The target is the Fe-S metabolism associated domain-containing protein.

Target sequence: MNPVLPEQAQEALDAFGHTASWEQRARLLLQWGERLAPLAEHERQEEHRVHGCESLVWLLGEQRDGHWRFRADSDARLIRGLLAVLLARVDGIETRELARLDLNDWFTCLGLSRQLSPSRSNGLNAVLQRMRELAGQTAG

Starting binder sequence: GLEEEMSRFLRAFFEAYDEREEAIARLREEGDEAAERERERLRRELLEAEDRLEEMLGWYEEQQQ

Folding the sequences together gives this model.
């Protein structure tokens, strides 16, 4: 059974799927980051920090009607773009689907896999693991 | 042309950006105060590079008008 993609994920597929060049994808990625709602100053605290990222990254999550919603922020515009793309994929996600999510597959679908350095890939995986912890997969 | 030059600029930008990110990651493993100061310096350079990227992209979009 193919998973039902969130509305924002389908929007990302459509937008990135219409890009014809590396340059267009880079510009689109930065534009997506500009749409990421910044966290309030009191939310950018150590307890929300995602460790394992080279830039400053914060992550919050909440459950709504049986589905998870996350909010994230970063001081780096490129990272805000990557976070926005990740959040689009996981908006409203169920815990079981989040546990099975393949980050590399998602970014490959968008044509962004080559724009991920080893450091940025590791950082995004740290964000995903923190999401999983927040969704109830915390070490007991 | 212009599109080819922009593509070369973006490739160079991301390559330099990646190199700085990797340096920051290595310095994090060292853990002393000198390493932390250098990590902060490199982080500032990344943010400044992003400002220049936005300026270049804005200029490029104006040339496409």
């Amino acid at each position: 059974m193919n998973p039902v993609l969130p509305e924002q994920a389908q929007e990302a597929l459509d937008a990135f799927g219409h890009t014809a060049s590396w340059e267009q994808r880079a510009r689109l990625l930065l534009q997506w980051g500009e749409r990421l709602a910044p966290l309030a100053e009191h939310e950018r605290q150590e307890e929300h920090r995602v460790h394992g990222c080279e830039s400053l990254v914060w992550l919050l999550g909440e459950q709504r009607d049986g589905h998870w919603r996350f909010r994230a922020d970063s001081d780096a515009r490129l990272i805000r773009g990557l976070l926005a793309v990740l959040l689009a994929r996981v908006d409203g996600i169920e815990t079981r689907e989040l546990a099975r999510l393949d980050l590399n597959d998602w970014f490959t679908c968008l044509g962004l896999s080559r724009q991920l350095s080893p450091s940025r890939s590791n950082g995004l995986n740290a964000v995903l693991q923190r999401m999983r912890e927040l969704a109830g997969q915390t070490a007991g | 042309g212009l599109e080819e030059e922009m593509s070369r600029f973006l490739r160079a930008f991301f390559e330099a950006y990646d190199e700085r990110e990797e340096a920051i990651a290595r310095l994090r493993e060292e853990g002393d105060e000198a390493a932390e100061r250098e990590r902060e310096r490199l982080r500032r350079e990344l943010l400044e590079a992003e400002d220049r990227l936005e300026e270049m992209l804005g200029w490029y979009e104006e040339q496409q008008q």

All structures and changes in binding described here are computed predictions, not measurements.

## Design 1: L53F

The starting binder is the first template, and a design replaces the template only by improving on it. Leu53, in the binder's second helix, rests against the target's Leu30. What does L53F do to this hydrophobic pairing?

Prediction: The modelled interaction gets weaker, and the binder has no reliable placement. The rigid ring may be too bulky for a space that suits leucine.

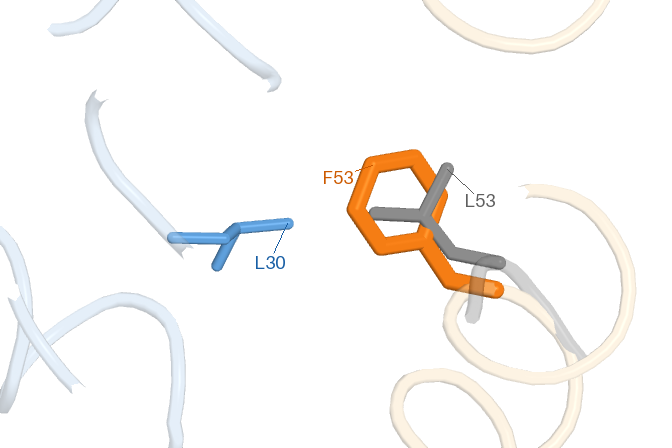
L53F beside the target's Leu30, with the old side chain in gray, the new one in orange and target residues in blue. Here and below, any dashes link polar atoms that lie close in one sampled model; the text follows the consensus of the predictions, so the two can differ.

## Design 2: R43T

Arg43, in the binder's second helix, only grazes the target's Glu54. How does R43T fare?

Prediction: The change is harmful, leaving the model unsure where the binder sits. A short, branched threonine probably cannot reach this acidic target loop.

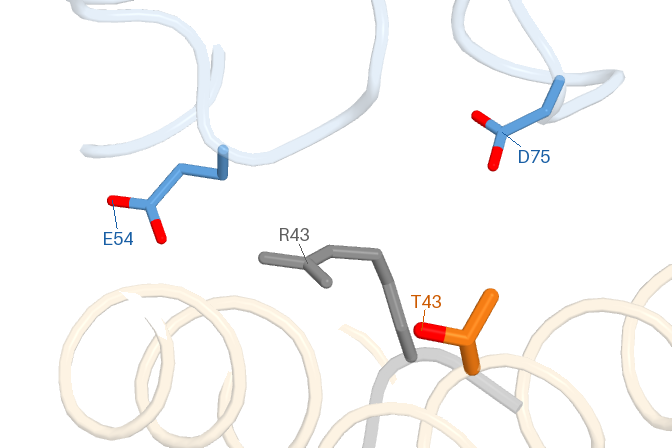
R43T with the target's Glu54 and Asp75.

## Design 3: Y17F/E50K

Tyr17, in the binder's first helix, lies against the target's Leu78. Glu50, in the second, contacts the target's Ala76 and Arg77 and hydrogen-bonds to the backbone of Arg77 and Leu78. What follows from Y17F/E50K?

Prediction: The modelled interaction gets much weaker, with no dependable arrangement. Lysine cannot accept backbone hydrogen bonds and brings positive charge toward Arg77, making it the likelier cause, though the lost tyrosine hydroxyl may also count.

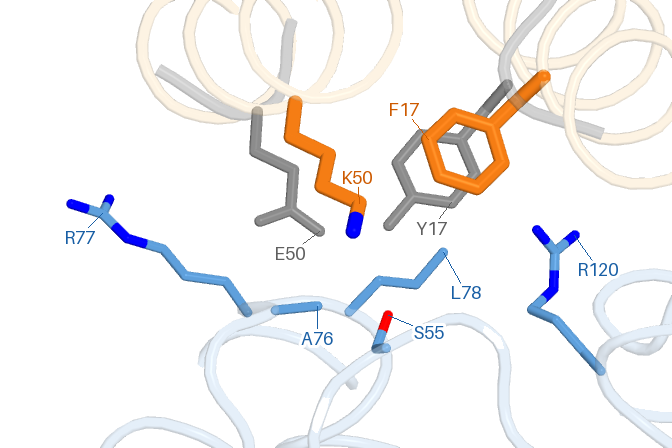
Y17F/E50K with the target's Ser55, Ala76, Arg77, Leu78 and Arg120.

## Design 4: R43Q

The template still has Arg43 at the fringe of the target's Glu54. What happens with the neutral amide of R43Q?

Prediction: The change is harmless but brings no gain, so the template stays. Gln43 hydrogen-bonds to the backbone of the target's Asp75. Meanwhile the binder's Glu21 trades its hydrogen bond to the target's Ser117 for one to Ser55 and nears the like-charged Glu54. Glutamine seems long enough to reach where threonine could not, with gains and losses cancelling.

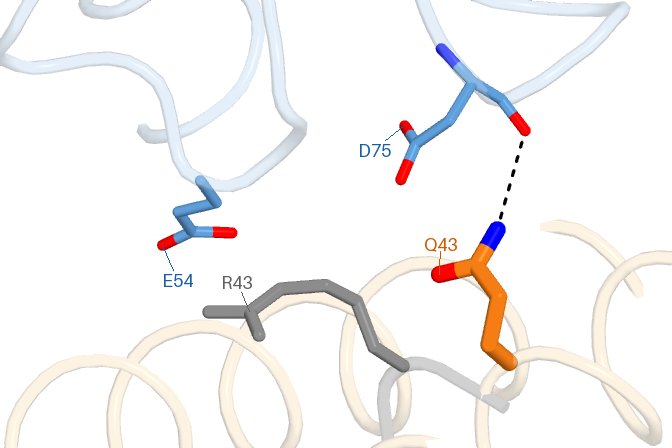
R43Q with the target's Glu54 and Asp75.

## Design 5: A25Y/Y60D

Ala25, in the binder's first helix, brushes the target's Glu54, while Tyr60, late in the second, has no lasting target contact. What is the effect of A25Y/Y60D?

Prediction: Together they are harmful, and the binder's placement becomes uncertain. Tyrosine could crowd the loop around the target's Glu54, or aspartate, a poor helix former, could unsettle the binder. The two effects cannot be separated here.

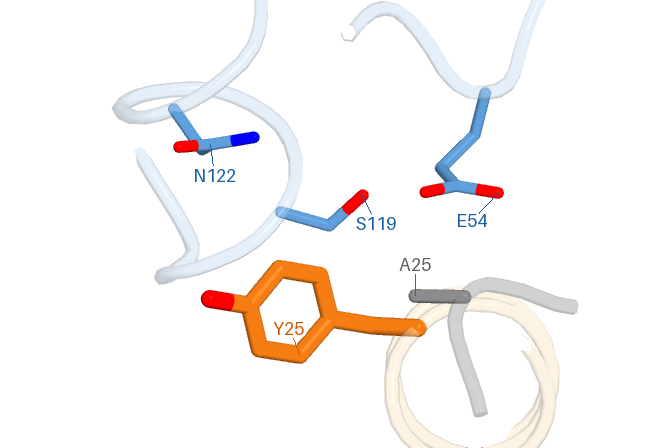
A25Y with the target's Glu54, Ser119 and Asn122.

## Design 6: E3R

Near the start of the binder's first helix, Glu3 makes only glancing contact with the target's Glu23. What does reversing its charge with E3R do?

Prediction: The modelled interaction gets stronger, and this design becomes the template. Arg3 is just as marginal a contact, so the benefit probably comes from replacing repulsion with attraction, which can act at a distance.

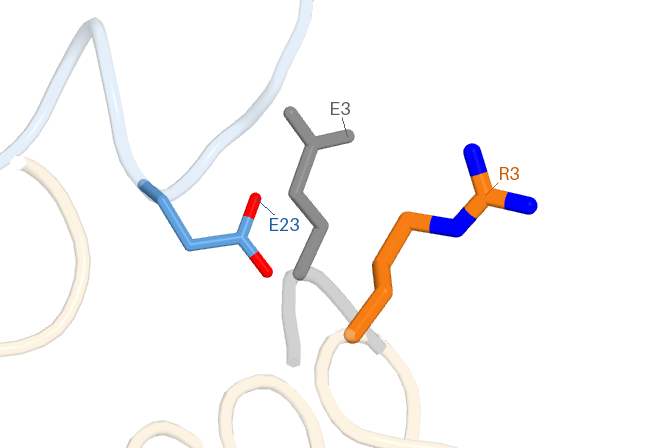
E3R near the target's Glu23.

## Design 7: F14Y/E61K

Phe14, in the binder's first helix, sits against the target's Trp22 and Leu78. Glu61, near the end of the second, forms a salt bridge with the target's Arg27. How does F14Y/E61K compare?

Prediction: The pair is harmful. Tyr14 keeps the old contacts and adds the target's Ala26 and Gln115, but Lys61 loses touch with the target, and the binder's Tyr60 now leans on Arg27. The broken salt bridge is a plausible cause, although the new hydroxyl may carry its own cost.

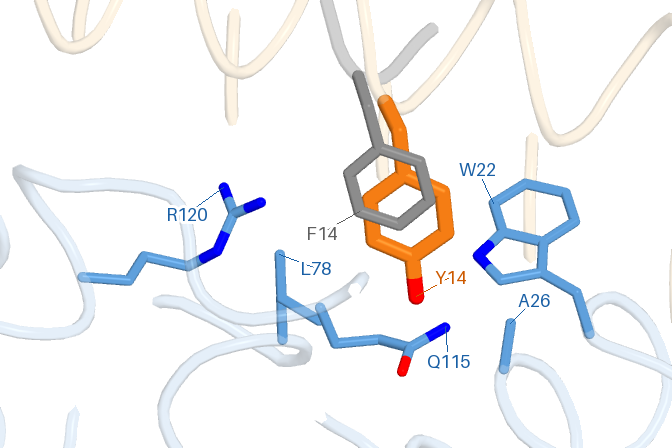
F14Y with the target's Trp22, Ala26, Leu78, Gln115 and Arg120.

## Design 8: R43E

In the current template, the binder's Arg43 lightly touches the target's Glu54, Ser55, Leu56 and Asp75. Where does R43E lead?

Prediction: It is very harmful, and no convincing complex emerges. Glutamate is about as long as the tolerated glutamine, so its charge is the likely problem, repelled by the target's Glu54 and Asp75.

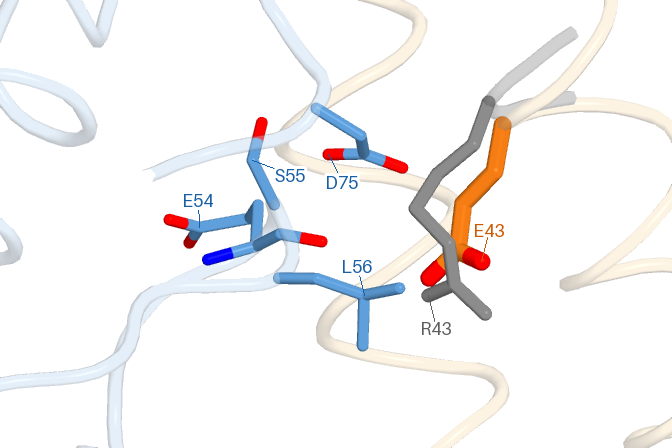
R43E with the target's Glu54, Ser55, Leu56 and Asp75.

## Design 9: E54D

The binder has its own Glu54, in the second helix, which lies against the target's Arg77 and forms a salt bridge with it, close to the like-charged Glu34. What does the shorter acid in E54D change?

Prediction: The modelled interaction weakens. Asp54 still touches Arg77 and remains near Glu34, but the salt bridge is gone. The shorter side chain appears to keep the repulsion while losing the reach needed for pairing.

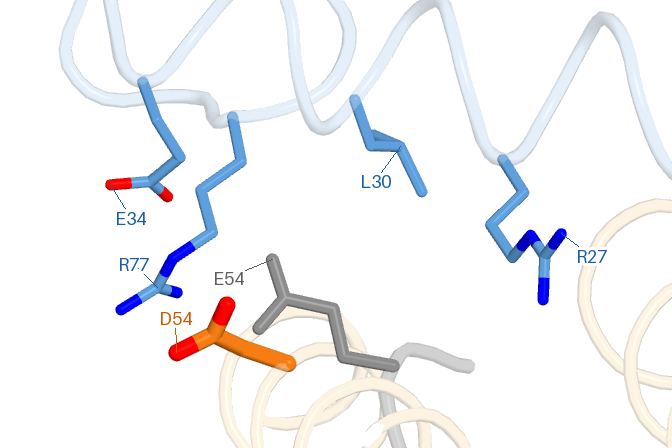
The binder's E54D with the target's Arg27, Leu30, Glu34 and Arg77.

## Design 10: I24T

Ile24, in the binder's first helix, presses against the target's Glu54. How does the smaller, polar side chain of I24T do next to this acid?

Prediction: The change is harmful. Thr24 touches the same residue, so the contacts alone do not explain the result. Isoleucine may cover the nonpolar stem of the glutamate better, or give the binder's helices more support.

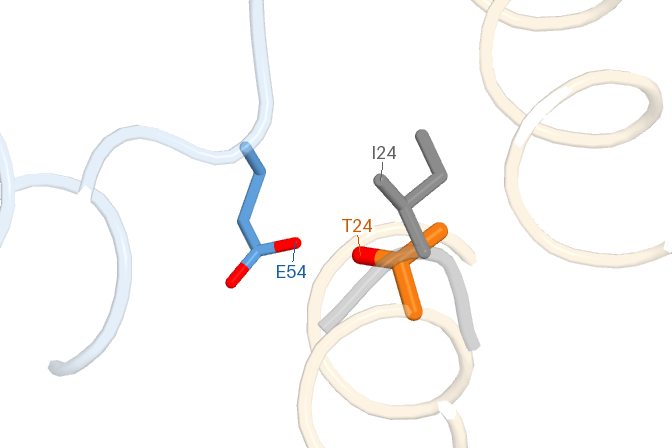
I24T beside the target's Glu54.

## Design 11: R3M

The binder's Arg3 skims the target's Glu23. What comes of R3M, which keeps a long side chain but removes the charge?

Prediction: The modelled interaction gets weaker. Met3 has no persistent target contact, although the binder's Tyr60 gains one with the target's Arg27. Arginine outdoes both glutamate and methionine here, suggesting that positive charge itself helps.

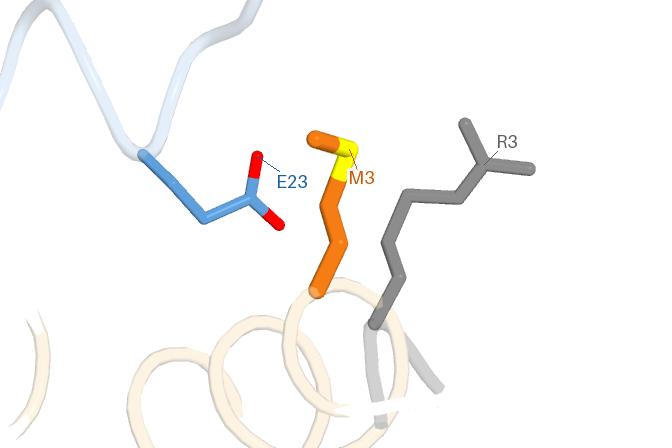
R3M near the target's Glu23.

## Design 12: E50L

The binder's Glu50 nestles against the target's Ala76 and Arg77, hydrogen-bonds to the backbone of Arg77 and Leu78, and forms a salt bridge with Arg77. What does the hydrophobic swap E50L bring?

Prediction: It is severely harmful, and the model cannot settle on a placement. Leucine, like lysine, cannot accept hydrogen bonds or pair with arginine. With only one residue changed, this points to the carboxylate as an anchor.

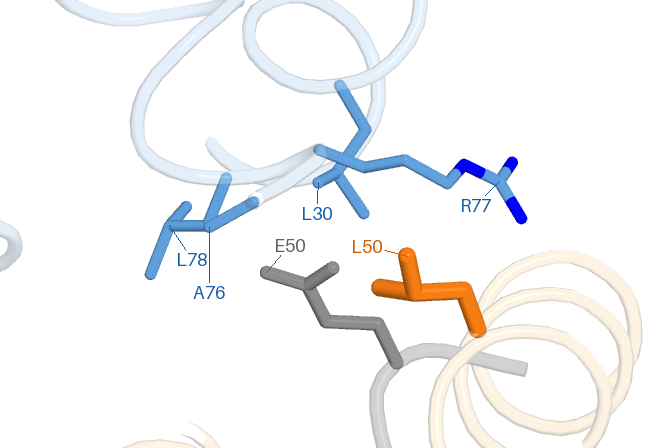
E50L with the target's Leu30, Ala76, Arg77 and Leu78.

## Design 13: E50L/L57F

Further along the helix from Glu50 and its bonds to the target's Arg77 and Leu78, the binder's Leu57 rests on the target's Arg27. What happens with E50L/L57F?

Prediction: The modelled interaction is far weaker than the template's, again without a trustworthy arrangement. Losing Glu50 is enough to account for this, so little can be said of Phe57 except that it offers no rescue.

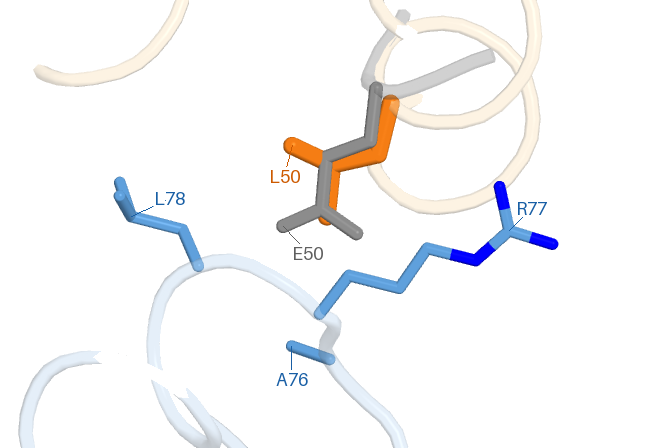
E50L with the target's Ala76, Arg77 and Leu78.

## Design 14: M6F/L10S

In the binder's first helix, Met6 grazes the target's Glu23, and Leu10 lies against Trp22 and Glu23. How does M6F/L10S turn out?

Prediction: The pair is very harmful, leaving the binding position unresolved. A small, polar serine probably strips hydrophobic cover from Trp22, though the ring at position 6 could also interfere.

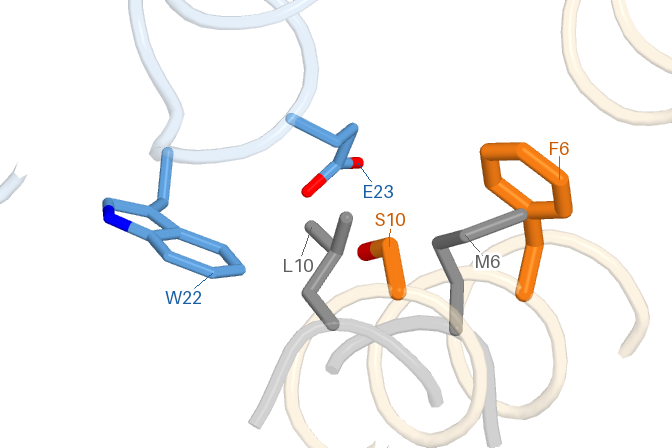
M6F/L10S with the target's Trp22 and Glu23.

## Design 15: S7N

Ser7, on the same stretch of binder helix, makes slight contact with the target's Glu23. What difference does S7N make?

Prediction: The modelled interaction gets much stronger, and this design is the new template, carrying E3R/S7N. Asn7 only brushes the target's Trp22 and Glu23. Elsewhere, the binder's Phe13 and Glu50 settle against the target's Leu78 as Phe14 leaves it, and Arg43 hydrogen-bonds to the backbone of the target's Glu54. The binder's Glu54 no longer lies against the target's Arg77. Asparagine's own contacts hardly explain the gain, which may reflect a subtle reseating of the binder.

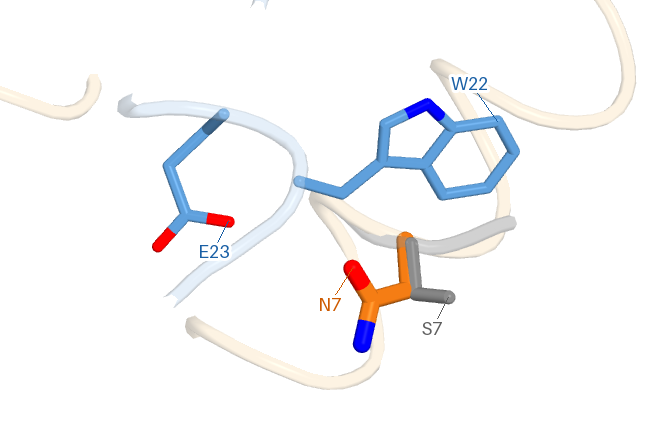
S7N with the target's Trp22 and Glu23.

## Design 16: R28L/E61G

Arg28, in the binder's first helix, touches the target's Gly52 and forms a salt bridge with its Glu54. The binder's Glu61 pairs with the target's Arg27. What is the result of R28L/E61G?

Prediction: The changes are harmful. Leu28 barely reaches the target's Cys53, and Gly61 only skirts Arg27. Both salt bridges vanish, as does one between the binder's Glu54 and the target's Arg27. New contacts elsewhere, including the binder's Ala25 against the target's Glu54, apparently cannot make up for the lost charge pairing. Neither change can be blamed alone.

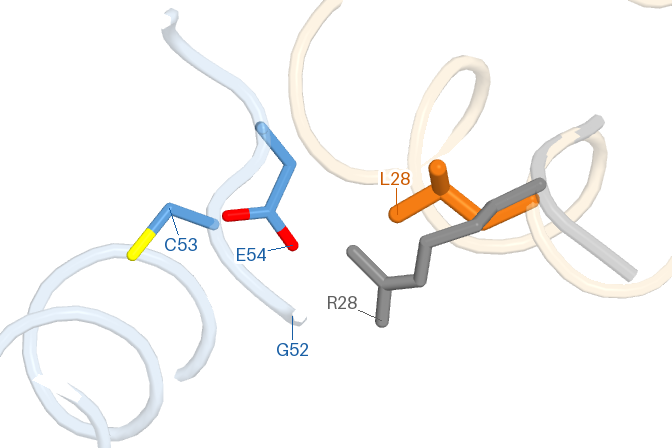
R28L with the target's Gly52, Cys53 and Glu54.

## Design 17: Y60L

In this template, the binder's Tyr60 lies against the target's Glu23. How does Y60L affect the interface?

Prediction: The modelled interaction weakens sharply, and the binder's position is left in doubt. Leucine lacks both the broad ring and a hydroxyl able to bond with Glu23, and either loss could matter. The earlier aspartate also lacked both, though it came with another change.

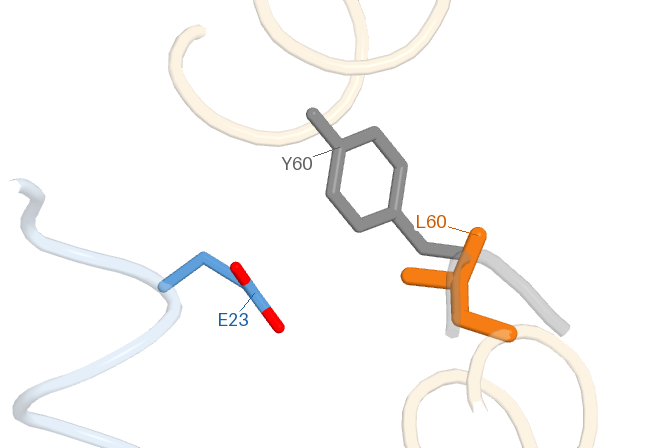
Y60L beside the target's Glu23.

## Design 18: E22D

Glu22, in the binder's first helix, just reaches the target's Ser119. What does shortening it with E22D do?

Prediction: The change is harmless, with about the same modelled interaction, and is not carried forward. Asp22 hydrogen-bonds to Ser119, but a bond at the interface's edge may be worth little more than the bonds to water it replaces.

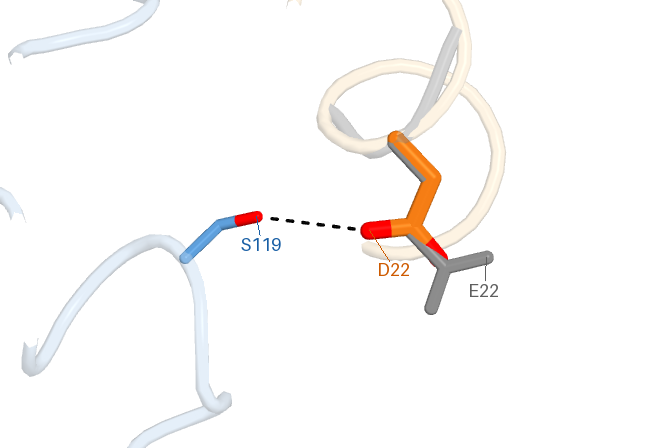
E22D beside the target's Ser119.

## Design 19: R39M/L47R

In the binder's second helix, Arg39 has no stable target contact. Leu47 rests on the target's Ala76, and its backbone hydrogen-bonds to Arg77. What does R39M/L47R do?

Prediction: The pair is helpful and enters the template. Arg47 keeps the backbone bond and now lies against the target's Asp75, forming a salt bridge. The binder's Ala25 also meets the target's Glu54, while Met39 stays clear of the target. The salt bridge is the likeliest source of the gain, though neither change is tested alone.

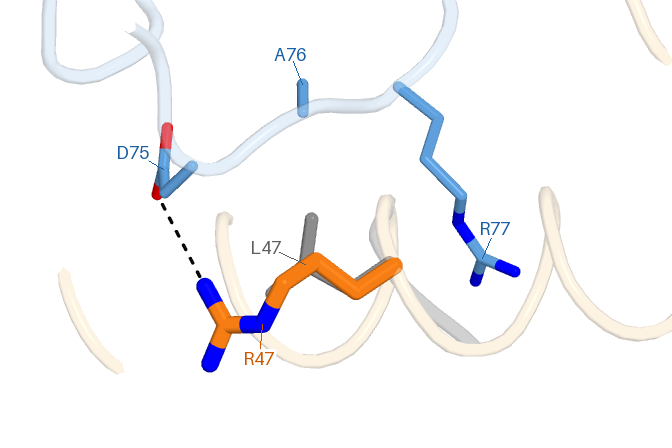
L47R with the target's Asp75, Ala76 and Arg77.

## The overall best design

Design 19 carries E3R/S7N/R39M/L47R. Its modelled interaction is much stronger than the starting binder's, and its interface is predicted with confidence.

Final binder sequence: GLREEMNRFLRAFFEAYDEREEAIARLREEGDEAAEREMERLRRELREAEDRLEEMLGWYEEQQQ

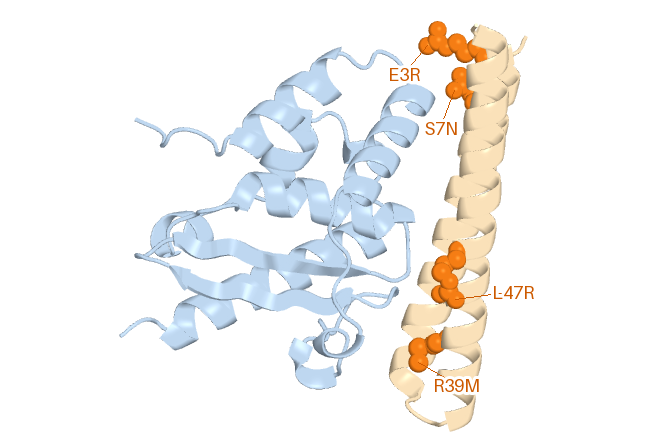
The final complex, with the target in pale blue, the binder in pale orange and side chains that differ from the start as orange spheres.

## What this target wants

The predictions favor a hydrophobic face on the binder's first helix, with Leu10, Phe13, Phe14 and Tyr17 covering the target's Trp22 and Leu78, though these positions are not tested singly. They also prefer the binder's Leu53 to phenylalanine against the target's Leu30, Ile24 to threonine against the target's Glu54, and Tyr60 to leucine beside the target's Glu23. Asparagine at binder position 7 gives the largest predicted gain, for reasons that remain unclear.

Around this packing, the predictions favor complementary charges. The target's Arg77 and Arg27 call for acids, above all the binder's Glu50, which also bonds to target backbone, along with a full-length Glu54 and probably Glu61. The binder's Asp18, Glu21 and Asp51 form further salt bridges with the target's Arg120 and Arg77, but are untested. The target's acids appear to suit arginine, at binder position 3 near Glu23 and probably at 28 and 47 opposite Glu54 and Asp75. Binder position 43 accepts a long hydrogen-bond donor, either arginine or glutamine.

The predictions argue against removing the carboxylate at binder position 50, placing an acid at 3 or 43, or shortening side chains that must reach a charged partner. They also caution against dismissing light contacts, since changes at the binder's positions 3, 7 and 43 all shift the modelled interaction.